Q: The target is a cupin domain-containing protein from Bacillaceae.

Target sequence: MAIHVFDIEKDGVMTPIISKDARLIVGPHNGSVTATLNYVTLQPGEQNQPHSHSESEDTIFLLAGKGKAVDFTNGKEYDIEAGCVVHIPVGIKHTIQSTGDVPMVSVGGPCPPDYDLLRLCGMDVSPQAIRGEGRILNG

Starting minibinder: NEELRRMLREAAEELKDIVENELFEDAEELIDILGKLAREARAVGEYETLEKLMDLREAAVRLAKAHNQ

A model of the two together, with the target as the first chain:
Amino acid sequence: MAIHVFDIEKDGVMTPIISKDARLIVGPHNGSVTATLNYVTLQPGEQNQPHSHSESEDTIFLLAGKGKAVDFTNGKEYDIEAGCVVHIPVGIKHTIQSTGDVPMVSVGGPCPPDYDLLRLCGMDVSPQAIRGEGRILNG
Amino acid sequence: NEELRRMLREAAEELKDIVENELFEDAEELIDILGKLAREARAVGEYETLEKLMDLREAAVRLAKAHNQ
């Protein structure tokens, strides 16, 4: 394995179940073992689909825009804006809402990969891949 | 979309039957069915139905994982 350099426009794979404009840049489909990274854009007034990750924590860095992180599990919400980082523990049902007048742009993703969600998105991935591009972690 | 909502209701009944009658081998087939329905719900913009389908599919996945350990 060597360093991989991916370009968002060239190498991003659309994974539109959670958000219509979500591009998976790093994941098990291209050799990542313990990480995912998505590039996500939410237009003003949009939110992603409410969801949770049962075996992964999610970390989201906001690069632009503002809105709310909604924690359905604990009945709380938080104002967020560019420069905020949202850390979502395992199992917390949540959504991210874009409430400003410019698009909210963020990067992040569940770690380890949420294989069940990726398969829902139509990807043929599993944690036991034995190849240079997706090493089997637990066969 | 009335057909998606009807199929959601039928899938929910199937999951209840699997749990009540311990038909855990059927959970994997239901996971596949729910995935197809979720992708269709997303494609036609039925986001409330999509949320329910995703919740139901997650429950079926957890059930299948617990049974197959």
């Amino acid at each position: 394995m060597a360093i991989h350099v991916f370009d968002i426009e060239k190498d991003g794979v659309m994974t539109p179940i959670i958000s219509k404009d979500a591009r998976l840049i790093v994941g098990p489909h291209n050799g990542s073992v313990t990480a995912t990274l998505n590039y996500v854009t939410l237009q003003p007034g949009e939110q992603n689909q409410p969801h949770s990750h049962s075996e992964s924590e999610d970390t989201i860095f906001l690069l632009a825009g503002k809105g709310k992180a909604v924690d359905f599990t604990n009945g709380k919400e938080y104002d967020i804006e560019a420069g905020c980082v949202v850390h979502i523990p395992v199992g917390i049902k949540h959504t991210i809402q874009s409430t400003g007048d410019v698009p909210m742009v963020s990067v992040g993703g569940p770690c380890p990969p949420d294989y069940d969600l990726l398969r829902l998105c139509g990807m043929d991935v599993s944690p036991q891949a034995i190849r240079g591009e997706g090493r089997i972690l637990n066969g | 979309n009335e057909e998606l909502r009807r199929m959601l209701r039928e899938a929910a009944e199937e999951l209840k039957d699997i749990v009540e009658n311990e038909l855990f081998e059927d959970a994997e087939e239901l996971i596949d069915i729910l995935g197809k329905l979720a992708r269709e719900a997303r494609a036609v913009g039925e986001y409330e139905t999509l949320e329910k389908l995703m919740d139901l599919r997650e429950a079926a996945v957890r059930l299948a994982k617990a049974h197959n350990q």

A: All structures and effects on binding here are computed rather than measured, so they may be mistaken.

Q: The first mutant changes R to E at position 57 and E to D at position 58, in the binder's third helix. What happens?

A: The starting design has no reliable placement on the target, so neither original residue has known partners. The pair is expected to reduce affinity. The mutant's placement is also uncertain, leaving no contacts to explain why.

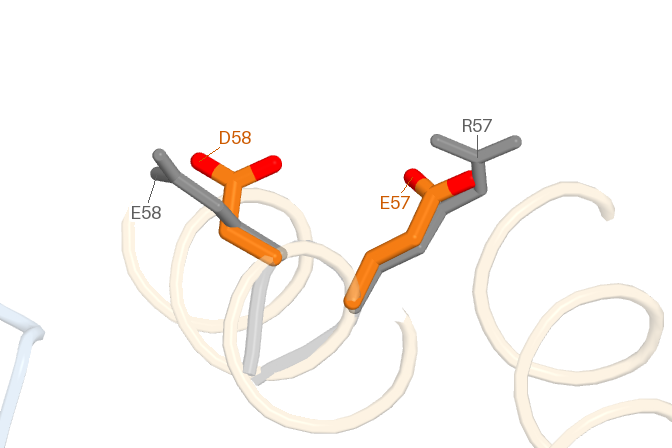
R to E at position 57 and E to D at position 58, with old side chains gray and new ones orange; target residues, blue in close-ups, are too distant to appear here. Only one of the repeated predictions is pictured each time, with dashes for its possible hydrogen bonds; some don't hold up in repeat predictions, and the text doesn't count them.

Q: What about R to K at position 57 with K to M at position 65?

A: Both sit in the third helix, again without known partners. This mutant underperforms in silico. It finds no convincing binding position, and the two effects cannot be separated.

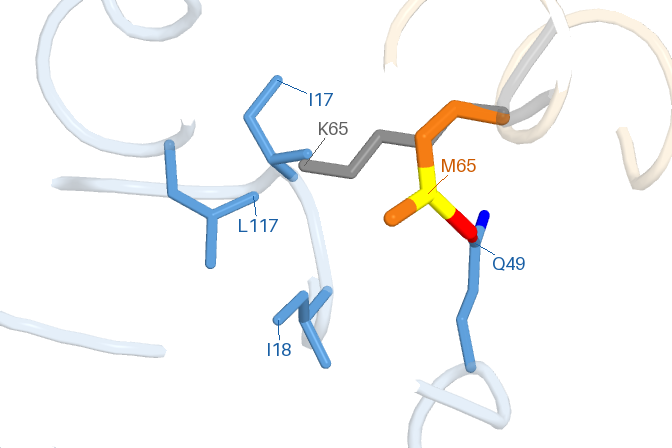
K to M at position 65, overlaid near the target's I17, I18, Q49 and L117.

Q: And E to W at position 51?

A: E51 lies earlier in that helix, with no contacts that can be trusted. The edit is predicted to weaken binding. Tryptophan offers a large aromatic surface, but the binder still has no settled place on the target.

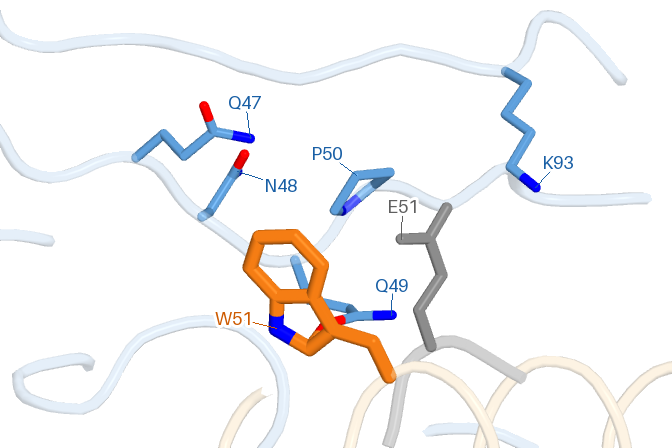
E to W at position 51, near the target's Q49, P50 and K93.

Q: What does R to Y at position 57 do?

A: R57 has no established partner in the starting design. Tyrosine is predicted to strengthen binding greatly, and this mutant becomes the running best. The binder now adopts a defined position, with Y57 lying against the target's helical residues D116 and L120 and hydrogen bonding to the backbone of both. A rigid ring tipped with a hydroxyl probably suits a site that offers both nonpolar surface and exposed backbone.

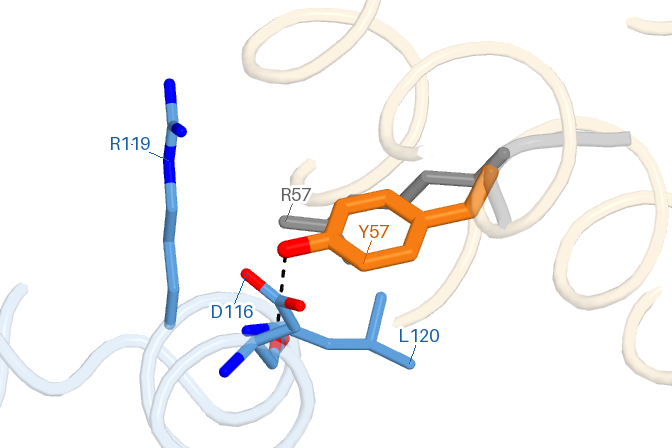
R to Y at position 57, with the target's D116, R119 and L120.

Q: How does E to I at position 28 compare with that running best?

A: E28, in the second helix, forms a salt bridge with the target's R119. The mutant is expected to be a weaker binder. Isoleucine makes no lasting contact, so losing the charge pair is the likely cost.

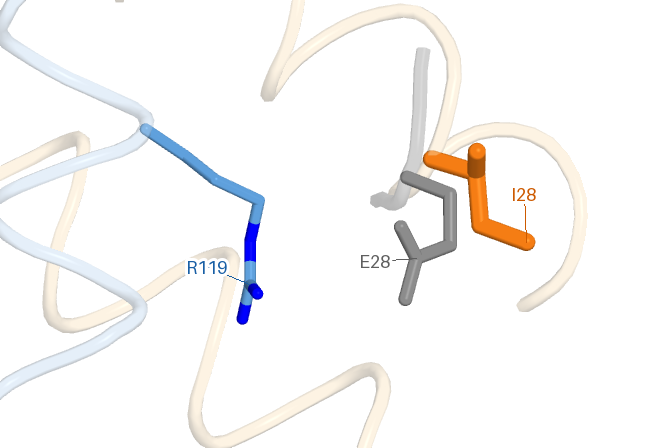
E to I at position 28, beside the target's R119.

Q: What about E to K at position 58?

A: E58 only grazes the target's S52. Reversing its charge is predicted to diminish binding sharply, and the binder loses its defined placement. So light a contact does not explain this, though the change in charge may matter over a longer range.

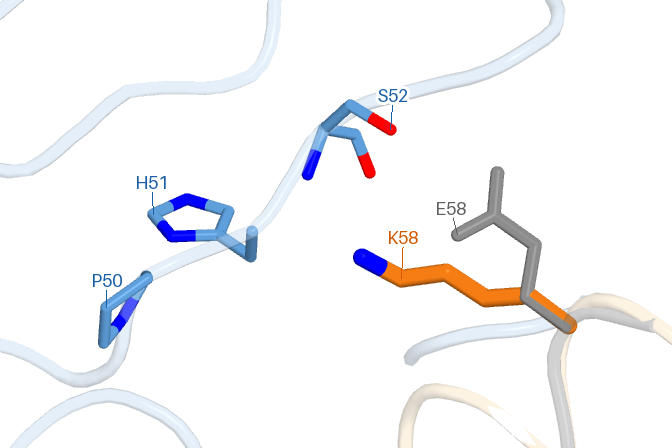
E to K at position 58, overlaid near the target's P50, H51 and S52.

Q: Suppose I goes to E at position 31, R to W at position 39 and Y to I at position 57.

A: In the second helix, I31 rests against the target's R119, while R39 meets the target's I17, C121 and G122 and hydrogen bonds to its L120 backbone. Y57 holds the target's D116 and L120. Together the edits are expected to reduce affinity severely, and no dependable complex remains. Disturbing three contacts around one target helix is probably too much, but no single edit can be blamed.

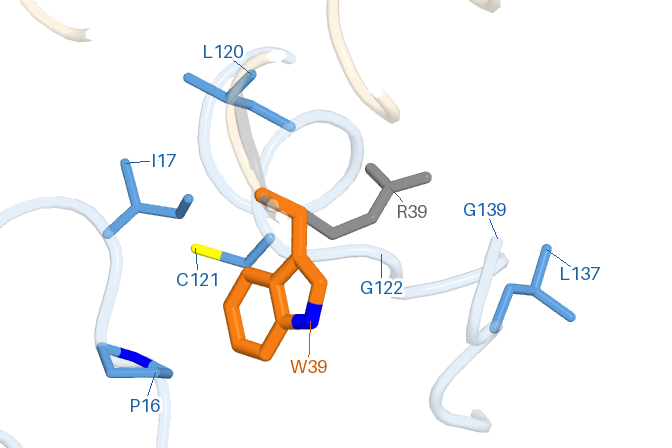
R to W at position 39, overlaid near the target's I17, L120, C121 and G122.

Q: What comes of Y to A at position 47, Y to K at position 57 and E to G at position 58?

A: Y47, in the third helix, brushes the target's Q49, E58 skims its S52, and Y57 bonds to its D116 and L120 backbone. This mutant underperforms badly in silico, and its placement becomes uncertain. Losing the Y57 ring and hydroxyl is a plausible cause, although glycine may also loosen the helix.

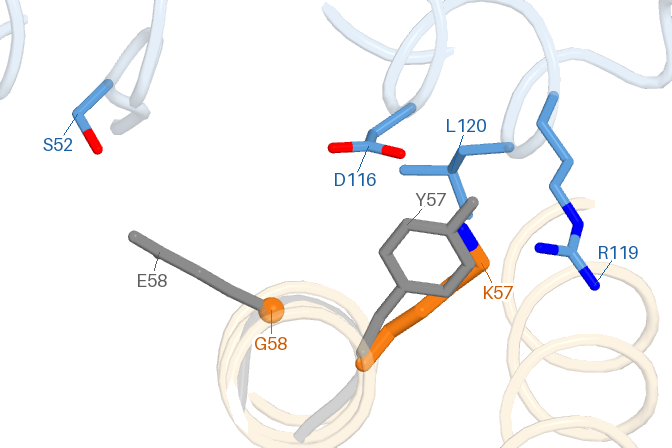
Y to K at position 57 and E to G at position 58, overlaid near the target's S52, D116, R119 and L120.

Q: And L to V at position 34, K to R at position 36 and R to Y at position 62?

A: L34, in the second helix, just reaches the target's L120, while K36 and R62 have no regular partners. Predicted binding is essentially unchanged, so the running best stays. None of the new residues holds a contact, suggesting that these positions contribute little directly.

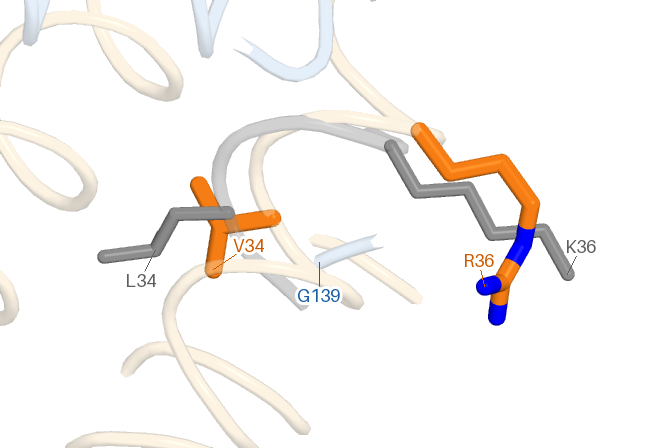
L to V at position 34 and K to R at position 36, with the target's G139.

Q: What about R to L at both positions 39 and 62?

A: R39 spans the target's I17, C121 and G122 and bonds to its L120 backbone, whereas R62 engages nothing consistently. The mutant is expected to be a much weaker binder, and it cannot be placed reliably. Position 39 is the likelier cause, since leucine lacks arginine's reach and hydrogen bond donors, and position 62 has already tolerated tyrosine.

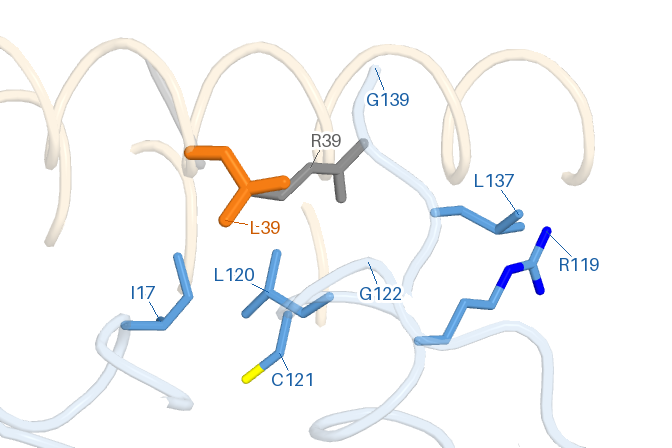
R to L at position 39, overlaid near the target's I17, L120, C121 and G122.

Q: How does D to E at position 17 fare?

A: The binder's D17, in the first helix, has no steady partner on the target. Affinity is expected to stay about the same, and the edit is not kept. Glutamate preserves the charge and likewise makes no contact, which probably explains the tolerance.

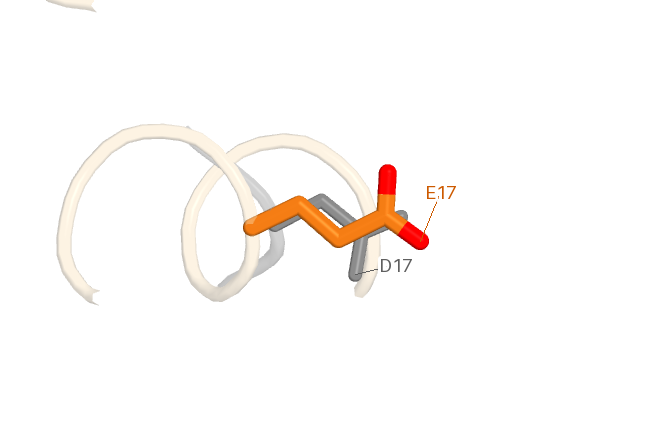
D to E at position 17, with no target residue close enough to show.

Q: What follows from L to E at position 23 and R to S at position 42?

A: L23 sits in a loop without lasting target contact. R42, in the second helix, touches the target's P16, I17 and S19 and hydrogen bonds to the P16 backbone. The pair is predicted to boost binding substantially, and both edits enter the running best. E23 makes no contact, S42 keeps only the contact with I17, and the binder's M54 now meets the target's L120. A smaller residue at 42 may let the binder seat better, though neither edit is tested alone.

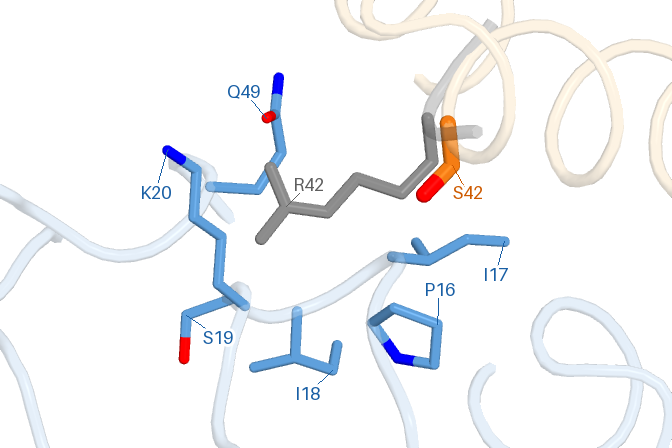
R to S at position 42, with the target's P16, I17 and S19.

Q: From there, what about S to N at position 42 and E to D at position 48?

A: S42 lies against the target's I17, and E48, in the third helix, has no consistent partner. This combination is predicted to weaken binding. N42 still meets I17 and D48 touches nothing steadily, so the contacts leave the drop unexplained. Asparagine may fit less well, or aspartate may make the helix less stable.

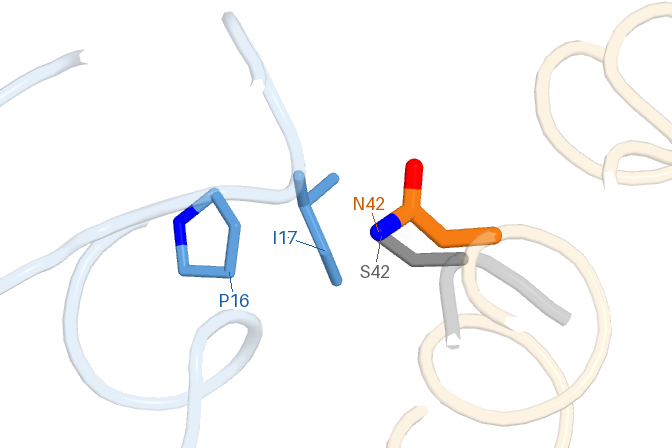
S to N at position 42, with the target's P16 and I17.

Q: And L to P at position 50?

A: L50, in the third helix, nestles against the target's I17 and Q49. A large loss of affinity is expected. The proline holds neither contact, and the binder's R39 also loses touch with I17. Proline cannot donate a backbone hydrogen bond, so it probably distorts the helix as well as removing leucine's nonpolar surface.

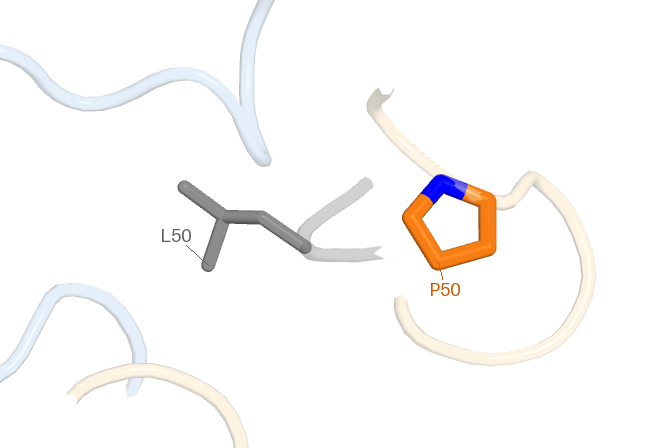
L to P at position 50, in an overlay with no target residue near enough to show.

Q: What happens with Y to L at position 47 and Y to A at position 57?

A: Y47 lightly touches the target's K20 and Q49, while Y57 rests on its L120 and bonds to the backbone there and at D116. The edits are predicted to diminish binding greatly. A57 still meets L120 but makes neither hydrogen bond, and L47 gains a backbone hydrogen bond to Q49. Elsewhere, the binder's E28 and A38 gain contacts while its R39, S42 and M54 each lose one. The interface seems to shift, plausibly because alanine cannot anchor it as tyrosine does.

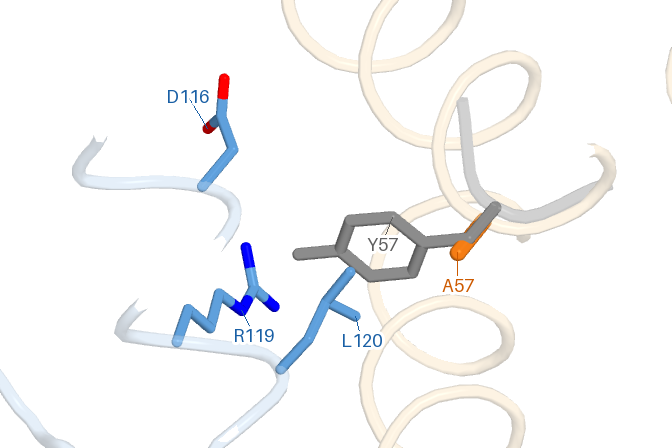
Y to A at position 57, with the target's D116, R119 and L120.

Q: How about I to K at position 31, D to W at position 32 and E to N at position 51?

A: I31 leans on the target's R119, D32 forms a salt bridge with it, and E51 grazes the target's Q49 and P50. The mutant underperforms in silico. K31 only skims the target's D116, W32 has no stable partner, and N51 rests on P50. The binder also loses E28's salt bridge to R119 and Y57's hydrogen bond to L120. Replacing an acid and adding a positive charge near R119 probably undoes that patch.

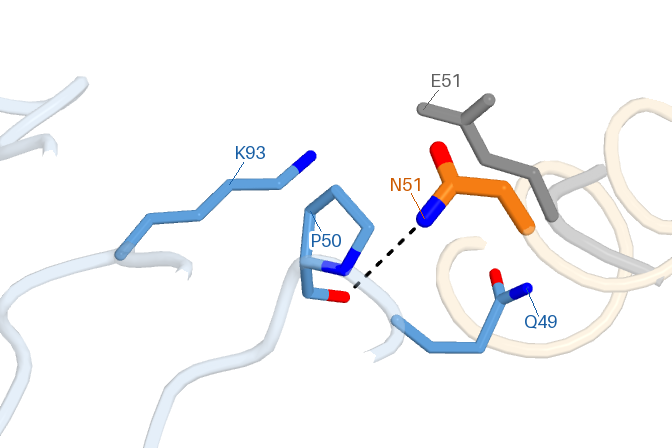
E to N at position 51, with the target's Q49, P50 and K93.

Q: What about E to Q at positions 40 and 51, with K to R at position 52?

A: E40, in the second helix, and K52, in the third, have no steady partners, while E51 just reaches the target's Q49 and P50. These edits are expected to enhance affinity, and all three join the running best. Q51 lies against P50 and hydrogen bonds to its backbone, whereas Q40 and R52 make no lasting contact. Glutamine can donate a hydrogen bond where glutamate cannot, making it the likeliest contributor, though its effect is not isolated.

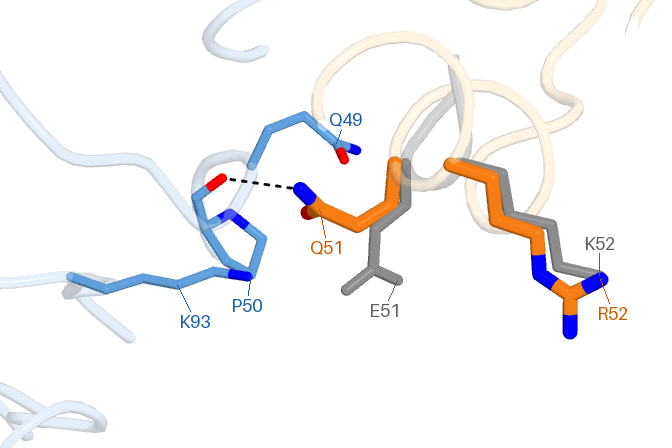
E to Q at position 51 and K to R at position 52, with the target's Q49, P50 and K93.

Q: Which design is best overall?

A: That last mutant, which carries E23, Q40, S42, Q51, R52 and Y57. It has a confidently modelled interface and is expected to be a far stronger binder than the starting design.

Final sequence: NEELRRMLREAAEELKDIVENEEFEDAEELIDILGKLARQASAVGEYETLQRLMDLYEAAVRLAKAHNQ

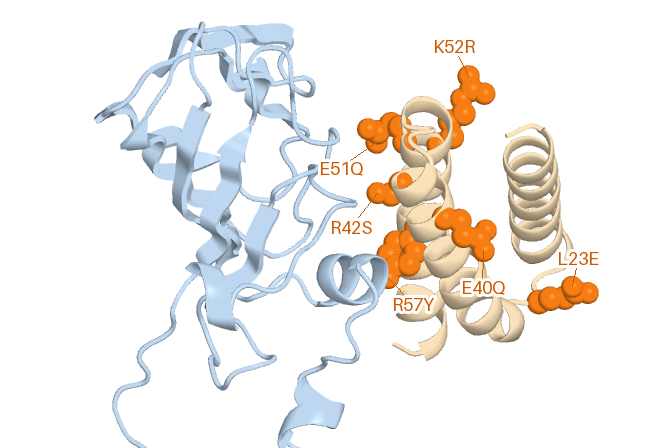
The final complex, with the target pale blue, the binder pale orange and side chains that differ from the start as orange spheres.

Q: What does this target want from a binder?

A: The predictions favor a close grip on the target helix around D116, R119 and L120. The clearest preference is tyrosine at binder position 57, supplying both a ring and hydrogen bonds to the target backbone. A long donor, R39, reaches the L120 backbone too. The target's R119 suits acids at 28 and 32, with nonpolar I31 alongside.

Along the target's loops, the predictions favor a small polar residue at 42, where serine meets I17 and, in the final design, bonds to the P16 backbone. They also favor nonpolar L50 against Q49 and a neutral donor, Q51, at P50. The final interface includes the binder's M54 against Q49 and L120, V61 against D116, and salt bridges from D55 to the target's K93 and from K65 to its E55 and D116, although none of these is tested by a lone edit.

The predictions argue against proline at 50, lysine at 58, removing the acids that face R119, and replacing R39 or Y57 with side chains that cannot keep their hydrogen bonds.